Substitutions in a minibinder against a Comamonadaceae glycosyltransferase

The target is a glycosyltransferase family 2 protein from Comamonadaceae.

Target sequence: MNSTHPPILLTSSVVAHDTGVALSDTQERTQLALESVREWLRIDPGLRIVLCDGSGFDFSELVADRFPQADIECLPFHNDAERVRQFGRGYGEGEIVRYATKHSRFIAQAGCFAKCTSKLWVENYAECLKHWNGNMRFKGVFLDVFSPWKKTEFAYIDTRFYMVSCDSYRRYFEDAHLHIRKEQGHGLEECFRDVVREKALAHILLPIPPVIAGIGGGTGTHYRNPLKRRLKEKLRLQLVRASRDHAHLF

Starting binder sequence: MFEDFEDFFEDDDDVDEIPSKLARVFAPQFGKEIGPDNMSVTYSKEDGKNYITFTVKNPKLIDEINKFVKEAQEFVEERFPNLKIILKLIIKN

Structure prediction before any mutation:
Amino acid sequence: MNSTHPPILLTSSVVAHDTGVALSDTQERTQLALESVREWLRIDPGLRIVLCDGSGFDFSELVADRFPQADIECLPFHNDAERVRQFGRGYGEGEIVRYATKHSRFIAQAGCFAKCTSKLWVENYAECLKHWNGNMRFKGVFLDVFSPWKKTEFAYIDTRFYMVSCDSYRRYFEDAHLHIRKEQGHGLEECFRDVVREKALAHILLPIPPVIAGIGGGTGTHYRNPLKRRLKEKLRLQLVRASRDHAHLF
Amino acid sequence: MFEDFEDFFEDDDDVDEIPSKLARVFAPQFGKEIGPDNMSVTYSKEDGKNYITFTVKNPKLIDEINKFVKEAQEFVEERFPNLKIILKLIIKN
């Protein structure tokens, strides 16, 4: 990996502000973040990683001990707890990314970044990177793709993982989280979709589905056939890419 | 009605984010049934319980609204039986 490939920006918030009851949660969240760093380095050992924690937690000693051969930049950031409580986690994430883009040496050198929520990684990142266009690549979420009588809808952008140049981020997305309206169900994901539509952006969606993975919780959910699910997602994207109304987004 | 919604939830989804994601996915579909200008779907958490609130102003399609919310409740109970998720319907005039 060299300076022309995006560094991975991992966003975390491991410390809860509320109570001492959160101490065991902090330790668990910290370990999940470190495990995602391990998984990213398994995918590509040459990645530059920017780990920015919005609760002010400094990962520097932990990453130096655990990953001494890796290029990891740790940025502790103290989010405004009152605003995060008022406007939600999407607001807090927007502030973390904005802070990281201003203070990261790796991001400044590369002029771009791939954002991923800590605890997560992208199993097919190498394939996603092949579709990096030097500008921006998002996972779009579309509804009613398989319906013969309902219009396919571009519902939102999945903000767990995306690739963006610093120029495009500053021009279009740096302030997107300031438009969150939590009381109307309008989160960061909808704000990103709104930017794409309002600015008439084109060629901004990944043409393949990113495989976002993490150390999962037991939700009681069961997929009957993971391969069938992956094939259906590929078909969904093929149909959207072929559509008159949405093809320009790819 | 909710067949394609399974495609948006993964085994490793953060349990704490599932209720807000449900609201996000329900909102566009509800808007198609009712008309987007007169409705909202919001998430809130109170006393350890997760609420997804469907709000409609001056509805014309009461039976369809009630059917949507009932089917959404059934989907949530079937798909996420271990989560404390309560769907509410508020009608404003």

All structures and binding effects here are predictions from modelled interfaces, not measurements.

1. What does D4M/F80Y do to the starting binder, the first reference? D4, in helix 1, forms a salt bridge with target K232, while loop residue F80 grazes target T221. Result: The pair ranks lower, and the variant cannot be placed reliably on the target. Losing the acidic partner of K232 may matter, but the two effects cannot be separated.

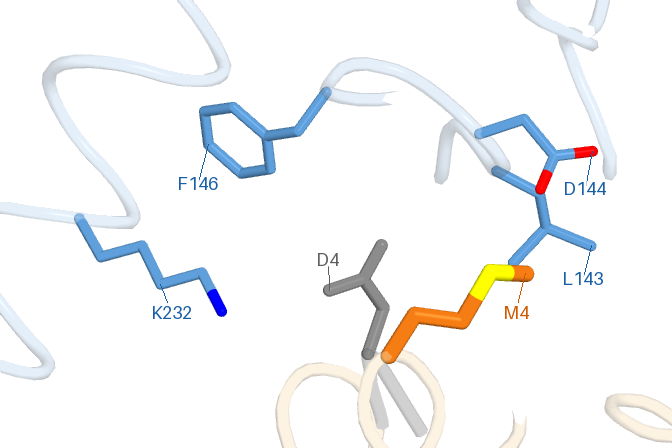
D4M laid onto the earlier pose near L143, D144, F146 and K232, with the old side chain gray, the new one orange and target residues blue. Throughout, dashed lines are the polar contacts of just the one model drawn; the description keeps to bonds found in a majority of the models.

2. How does D4E fare, keeping the charge that meets target K232 but lengthening the side chain? Result: It ranks far lower, with no dependable binding arrangement. Charge alone is apparently not enough in this sequence, though the contacts do not show why.

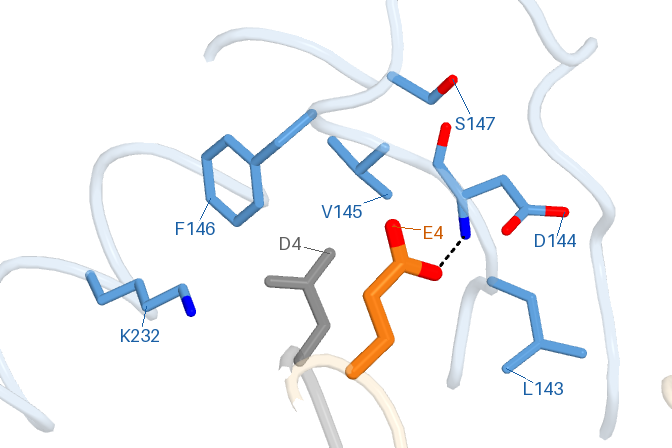
D4E with target L143, D144, V145, F146, S147 and K232.

3. What happens with E10A? This binder loop glutamate lightly contacts target K139, R160, I212 and R229. Result: The substitution is expected to hurt, and placement becomes uncertain. Most of those neighbors are basic, so E10 may supply useful attraction without a fixed salt bridge.

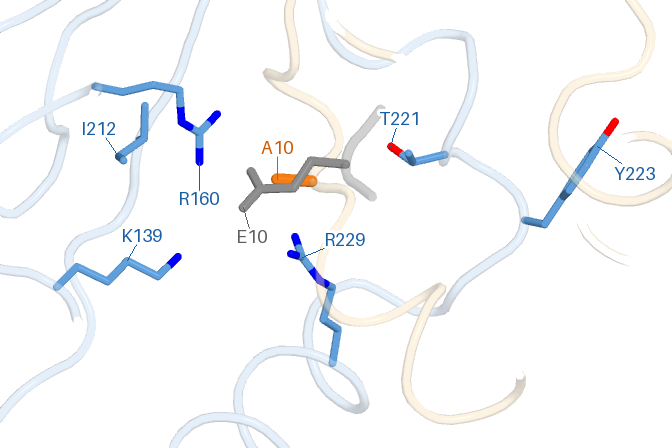
E10A with target K139, R160, I212, T221, Y223 and R229.

4. What is the effect of D7Y in helix 1, where the aspartate lies against target K232 and R236 and forms salt bridges with them? Result: Binding is predicted to diminish sharply, and no trustworthy complex emerges. A bulky, neutral ring is probably a poor replacement for a carboxylate at this positive patch.

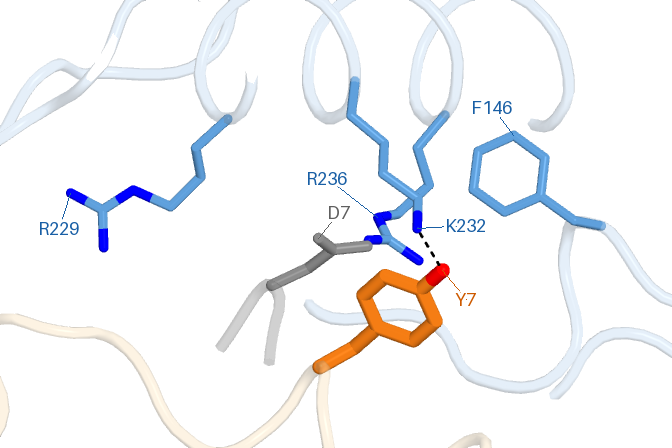
D7Y with target F146, R229, K232 and R236.

5. Where does K32A/N82L rank? Binder K32, in helix 2, forms salt bridges with target D144 and E153 and a hydrogen bond to the K151 backbone; loop residue N82 has no consistent target partner. Result: It ranks far worse and lacks a reliable placement. Removing the lysine's polar network is the likelier cause, but N82L could also disturb the binder.

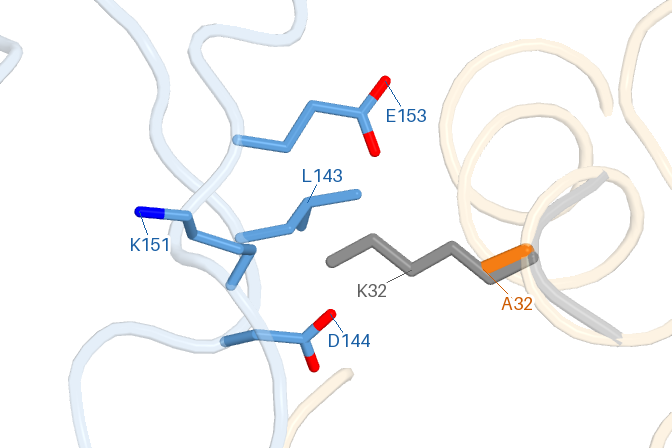
K32A laid onto the earlier pose near target L143, D144, K151 and E153.

6. What comes of D4E/D12N? Binder D4 pairs with target K232, and loop residue D12 rests against target A213 and G214. Result: The pair ranks higher and becomes the reference. E4 now lies against target L143 and hydrogen-bonds to the D144 backbone, despite the nearby like charge. N12 skims target G214, G216 and H222, and binder Q29 gains a hydrogen bond to D144. Since D4E alone ranks far lower, N12 matters in this combination, perhaps by removing a charge beside an uncharged stretch of target. D12N is not tested alone.

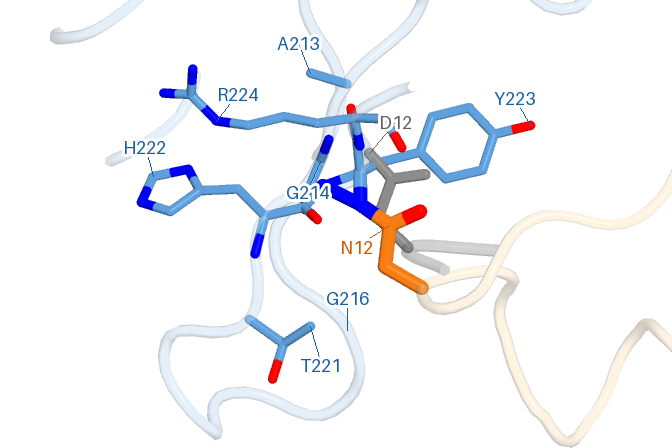
D12N with target A213, G214, G216, T221, H222, Y223 and R224.

7. How does S40Y compare with the new reference? The serine, in binder strand 1, sits against target Q184. Result: It is predicted to boost binding and is carried forward. Y40 keeps the same partner, and its ring plausibly covers more of the glutamine than serine can.

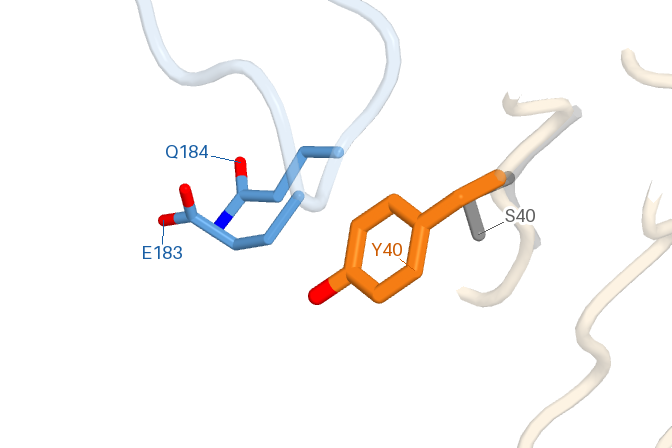
S40Y with target E183 and Q184.

8. What does D13M change? In the reference, this binder loop aspartate only brushes target G217. Result: The variant ranks worse. M13 brushes target G216 instead, and binder N12 gains a hydrogen bond to the G214 backbone. However, binder E4 loses its packing with L143, and K32 loses its salt bridges to D144 and E153. The cost may be indirect, although D13 also pairs with target R160 in the starting model, so its charge could count.

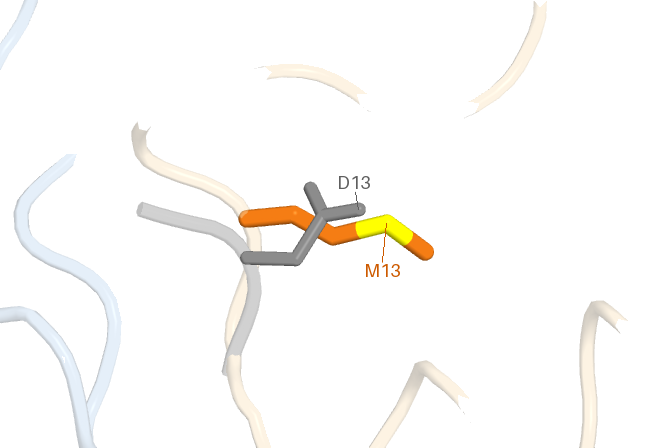
D13M, with no target residue close enough to be drawn.

9. What about V41A, at a strand 1 position in marginal contact with target Q184 and G185? Result: It ranks lower. A41 keeps those faint contacts, while binder F8 stops packing against target V141. Valine favors strands more than alanine does, so it may support the binder's shape.

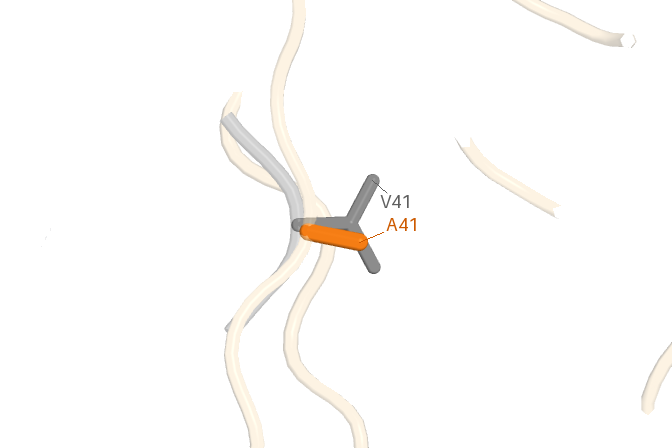
V41A, with no target residue close enough to be drawn.

10. How does R24S/V41A perform? Binder R24, in helix 2, lies against target Y156 and forms salt bridges with E189 and E190; V41 grazes Q184 and G185. Result: The pair ranks far lower, and its position on the target is unresolved. The drop exceeds that of V41A alone, implicating R24S. Serine has neither the reach nor the charge to engage the glutamates.

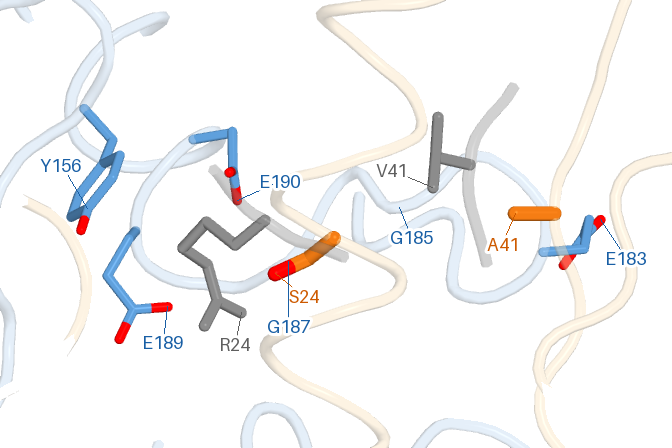
R24S/V41A with target Y156, E183, G185, G187, E189 and E190.

11. What follows from V15A/R24I? Binder V15, in helix 2, lightly touches target G217, and R24 engages Y156, E189 and E190. Result: This is expected to hurt greatly, again leaving no credible placement. V15A may contribute, but together with step 10 this suggests that neither a small polar nor a hydrophobic side chain replaces the arginine.

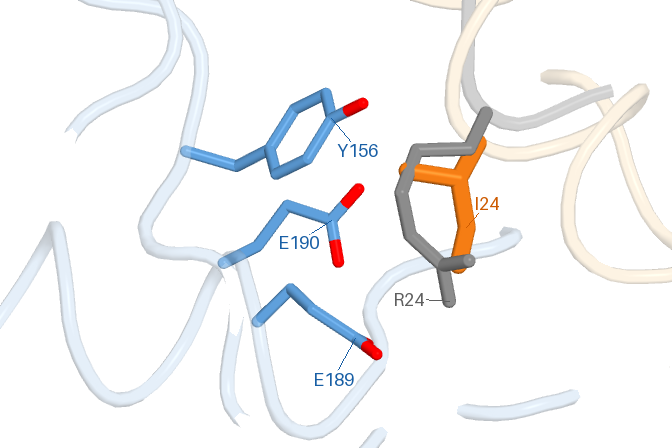
R24I with target Y156, E189 and E190.

12. What does V25L do in helix 2, where the valine is just within reach of target L143 and Y156? Result: It ranks far higher and becomes the reference. L25 settles against L143, binder Q29 also gains packing there, and binder P28 meets E153, although K32 loses its salt bridge to E153. The longer side chain probably improves hydrophobic contact around L143, and leucine also suits a helix better than valine.

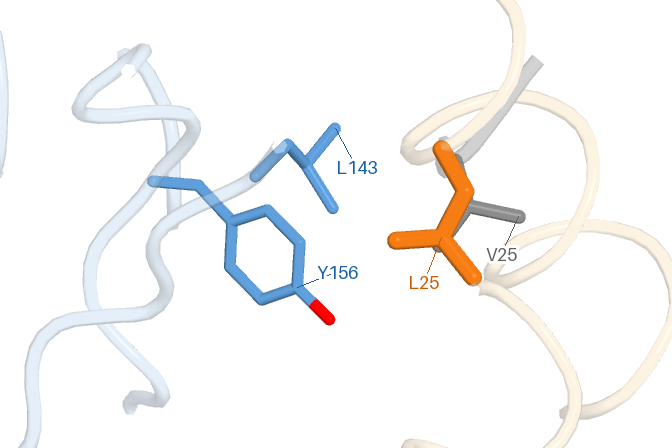
V25L with target L143 and Y156.

13. How does Q29R rank? This helix 2 glutamine rests on target L143 and hydrogen-bonds to D144. Result: It ranks far worse. R29 keeps the L143 contact and forms a salt bridge with D144, but the binder shifts. Its E3 gains contacts with target F146 and R236, and its E10 with Y223. Meanwhile, binder D7 loses packing with R236, P28 loses packing with E153, and D14 loses its salt bridge to K119. The new charge pair apparently cannot repay the disruption.

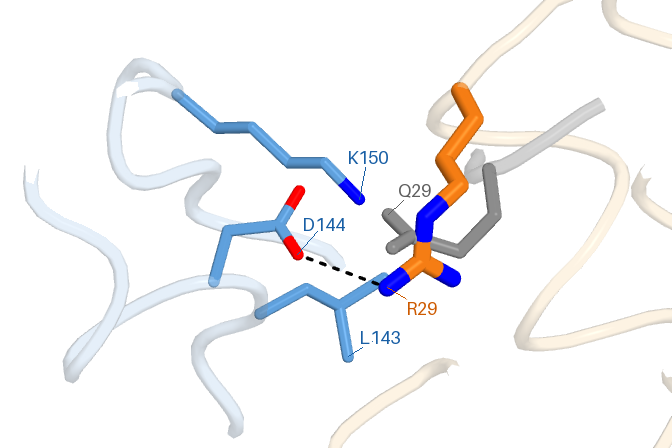
Q29R with target L143, D144 and K150.

14. What happens with Y43W, at a binder strand 1 position with no persistent target contact? Result: Predicted binding diminishes greatly, and the complex becomes uncertain. Interface contacts do not explain this; the larger ring may disturb the binder's own fold.

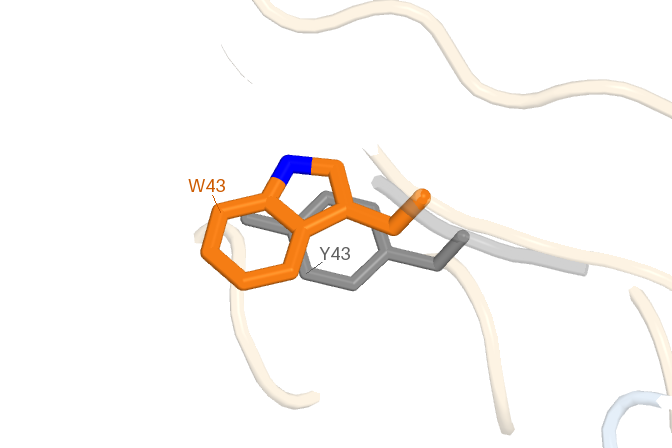
Y43W laid onto the earlier pose, with no target residue close enough to be drawn.

15. Where does I18T/V41A stand? Binder I18, in helix 2, skims target T219, and V41 skims Q184 and G185. Result: The pair ranks lower. Both new residues retain these light contacts, but binder Q29 loses its packing with L143. V41A alone also ranks lower in step 9, so the role of I18T is unclear.

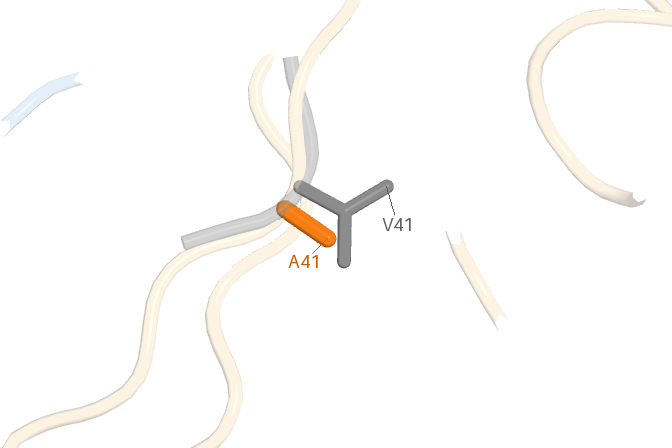
V41A, with no target residue close enough to be drawn.

16. What is the effect of P28L in helix 2, where the proline fits against target L143 and E153? Result: The variant ranks far worse. L28 contacts L143 and A155, but binder Q29 loses its contacts with L143 and D144, and Y40 loses its packing with Q184. Leucine may crowd the site or alter a helix shape that proline sets.

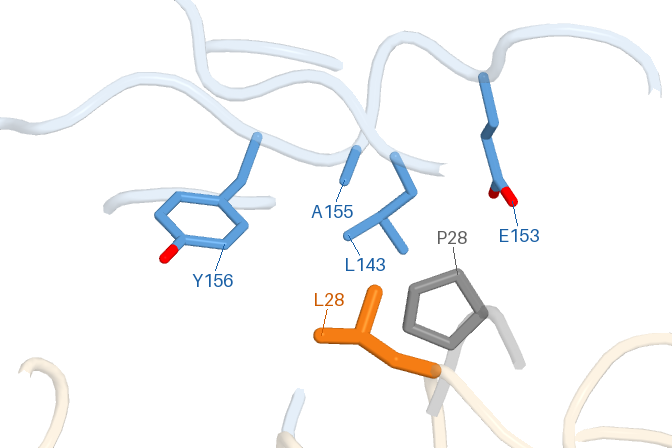
P28L with target L143, E153, A155 and Y156.

17. What does S20D do, at a helix 2 position without a regular target partner? Result: The ranking is essentially unchanged, and the reference stays. D20 finds no lasting partner either, which probably explains why the added charge matters little.

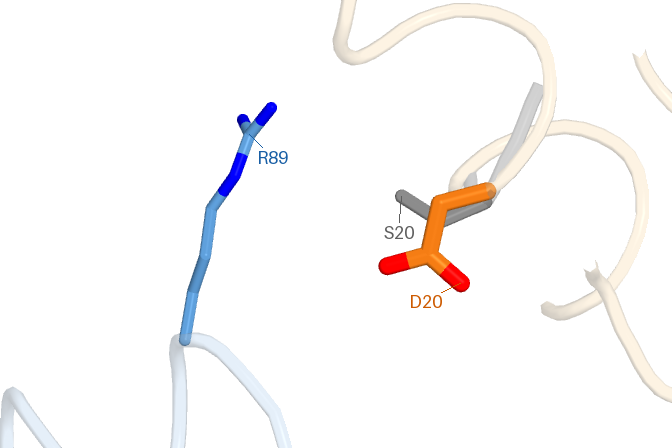
S20D with target R89.

The best design is the reference from step 12, carrying D4E/D12N/V25L/S40Y. It ranks far higher than the starting binder, and its interface is predicted with confidence.

Final binder sequence: MFEEFEDFFEDNDDVDEIPSKLARLFAPQFGKEIGPDNMYVTYSKEDGKNYITFTVKNPKLIDEINKFVKEAQEFVEERFPNLKIILKLIIKN

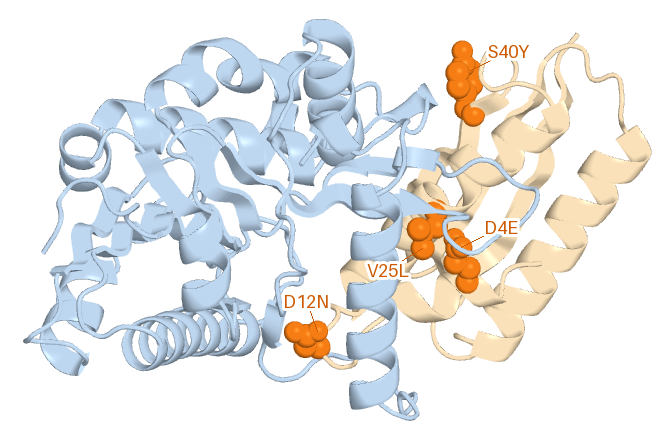
The whole final complex, with the target pale blue, the binder pale orange and side chains that differ from the start as orange spheres.

What does this target want from a binder? The predictions favor close packing around target L143, supplied by binder E4, F8, L25, P28 and Q29. Leucine is preferred to valine at 25, while proline at 28 and glutamine at 29 fare much better than the larger side chains tried. Tyrosine at 40 is favored against target Q184.

Around this packing, the models favor matched charges: binder D7 against target K232 and R236, R24 against E189 and E190, and K32 against D144, though the evidence for K32 comes from a paired substitution. Acidic residues are preferred at 10 and 13, with D13 meeting target R160 in the final model. Binder D14 and E17 pair with target K119 and R89 but are untested. E4 is favored together with N12, which lies against target A213 and G214, and is disfavored alongside D12.

The predictions argue against stripping these charges, or gaining a salt bridge at the expense of the overall fit. They also favor keeping V41 and Y43, which may support the binder's fold despite little or no target contact.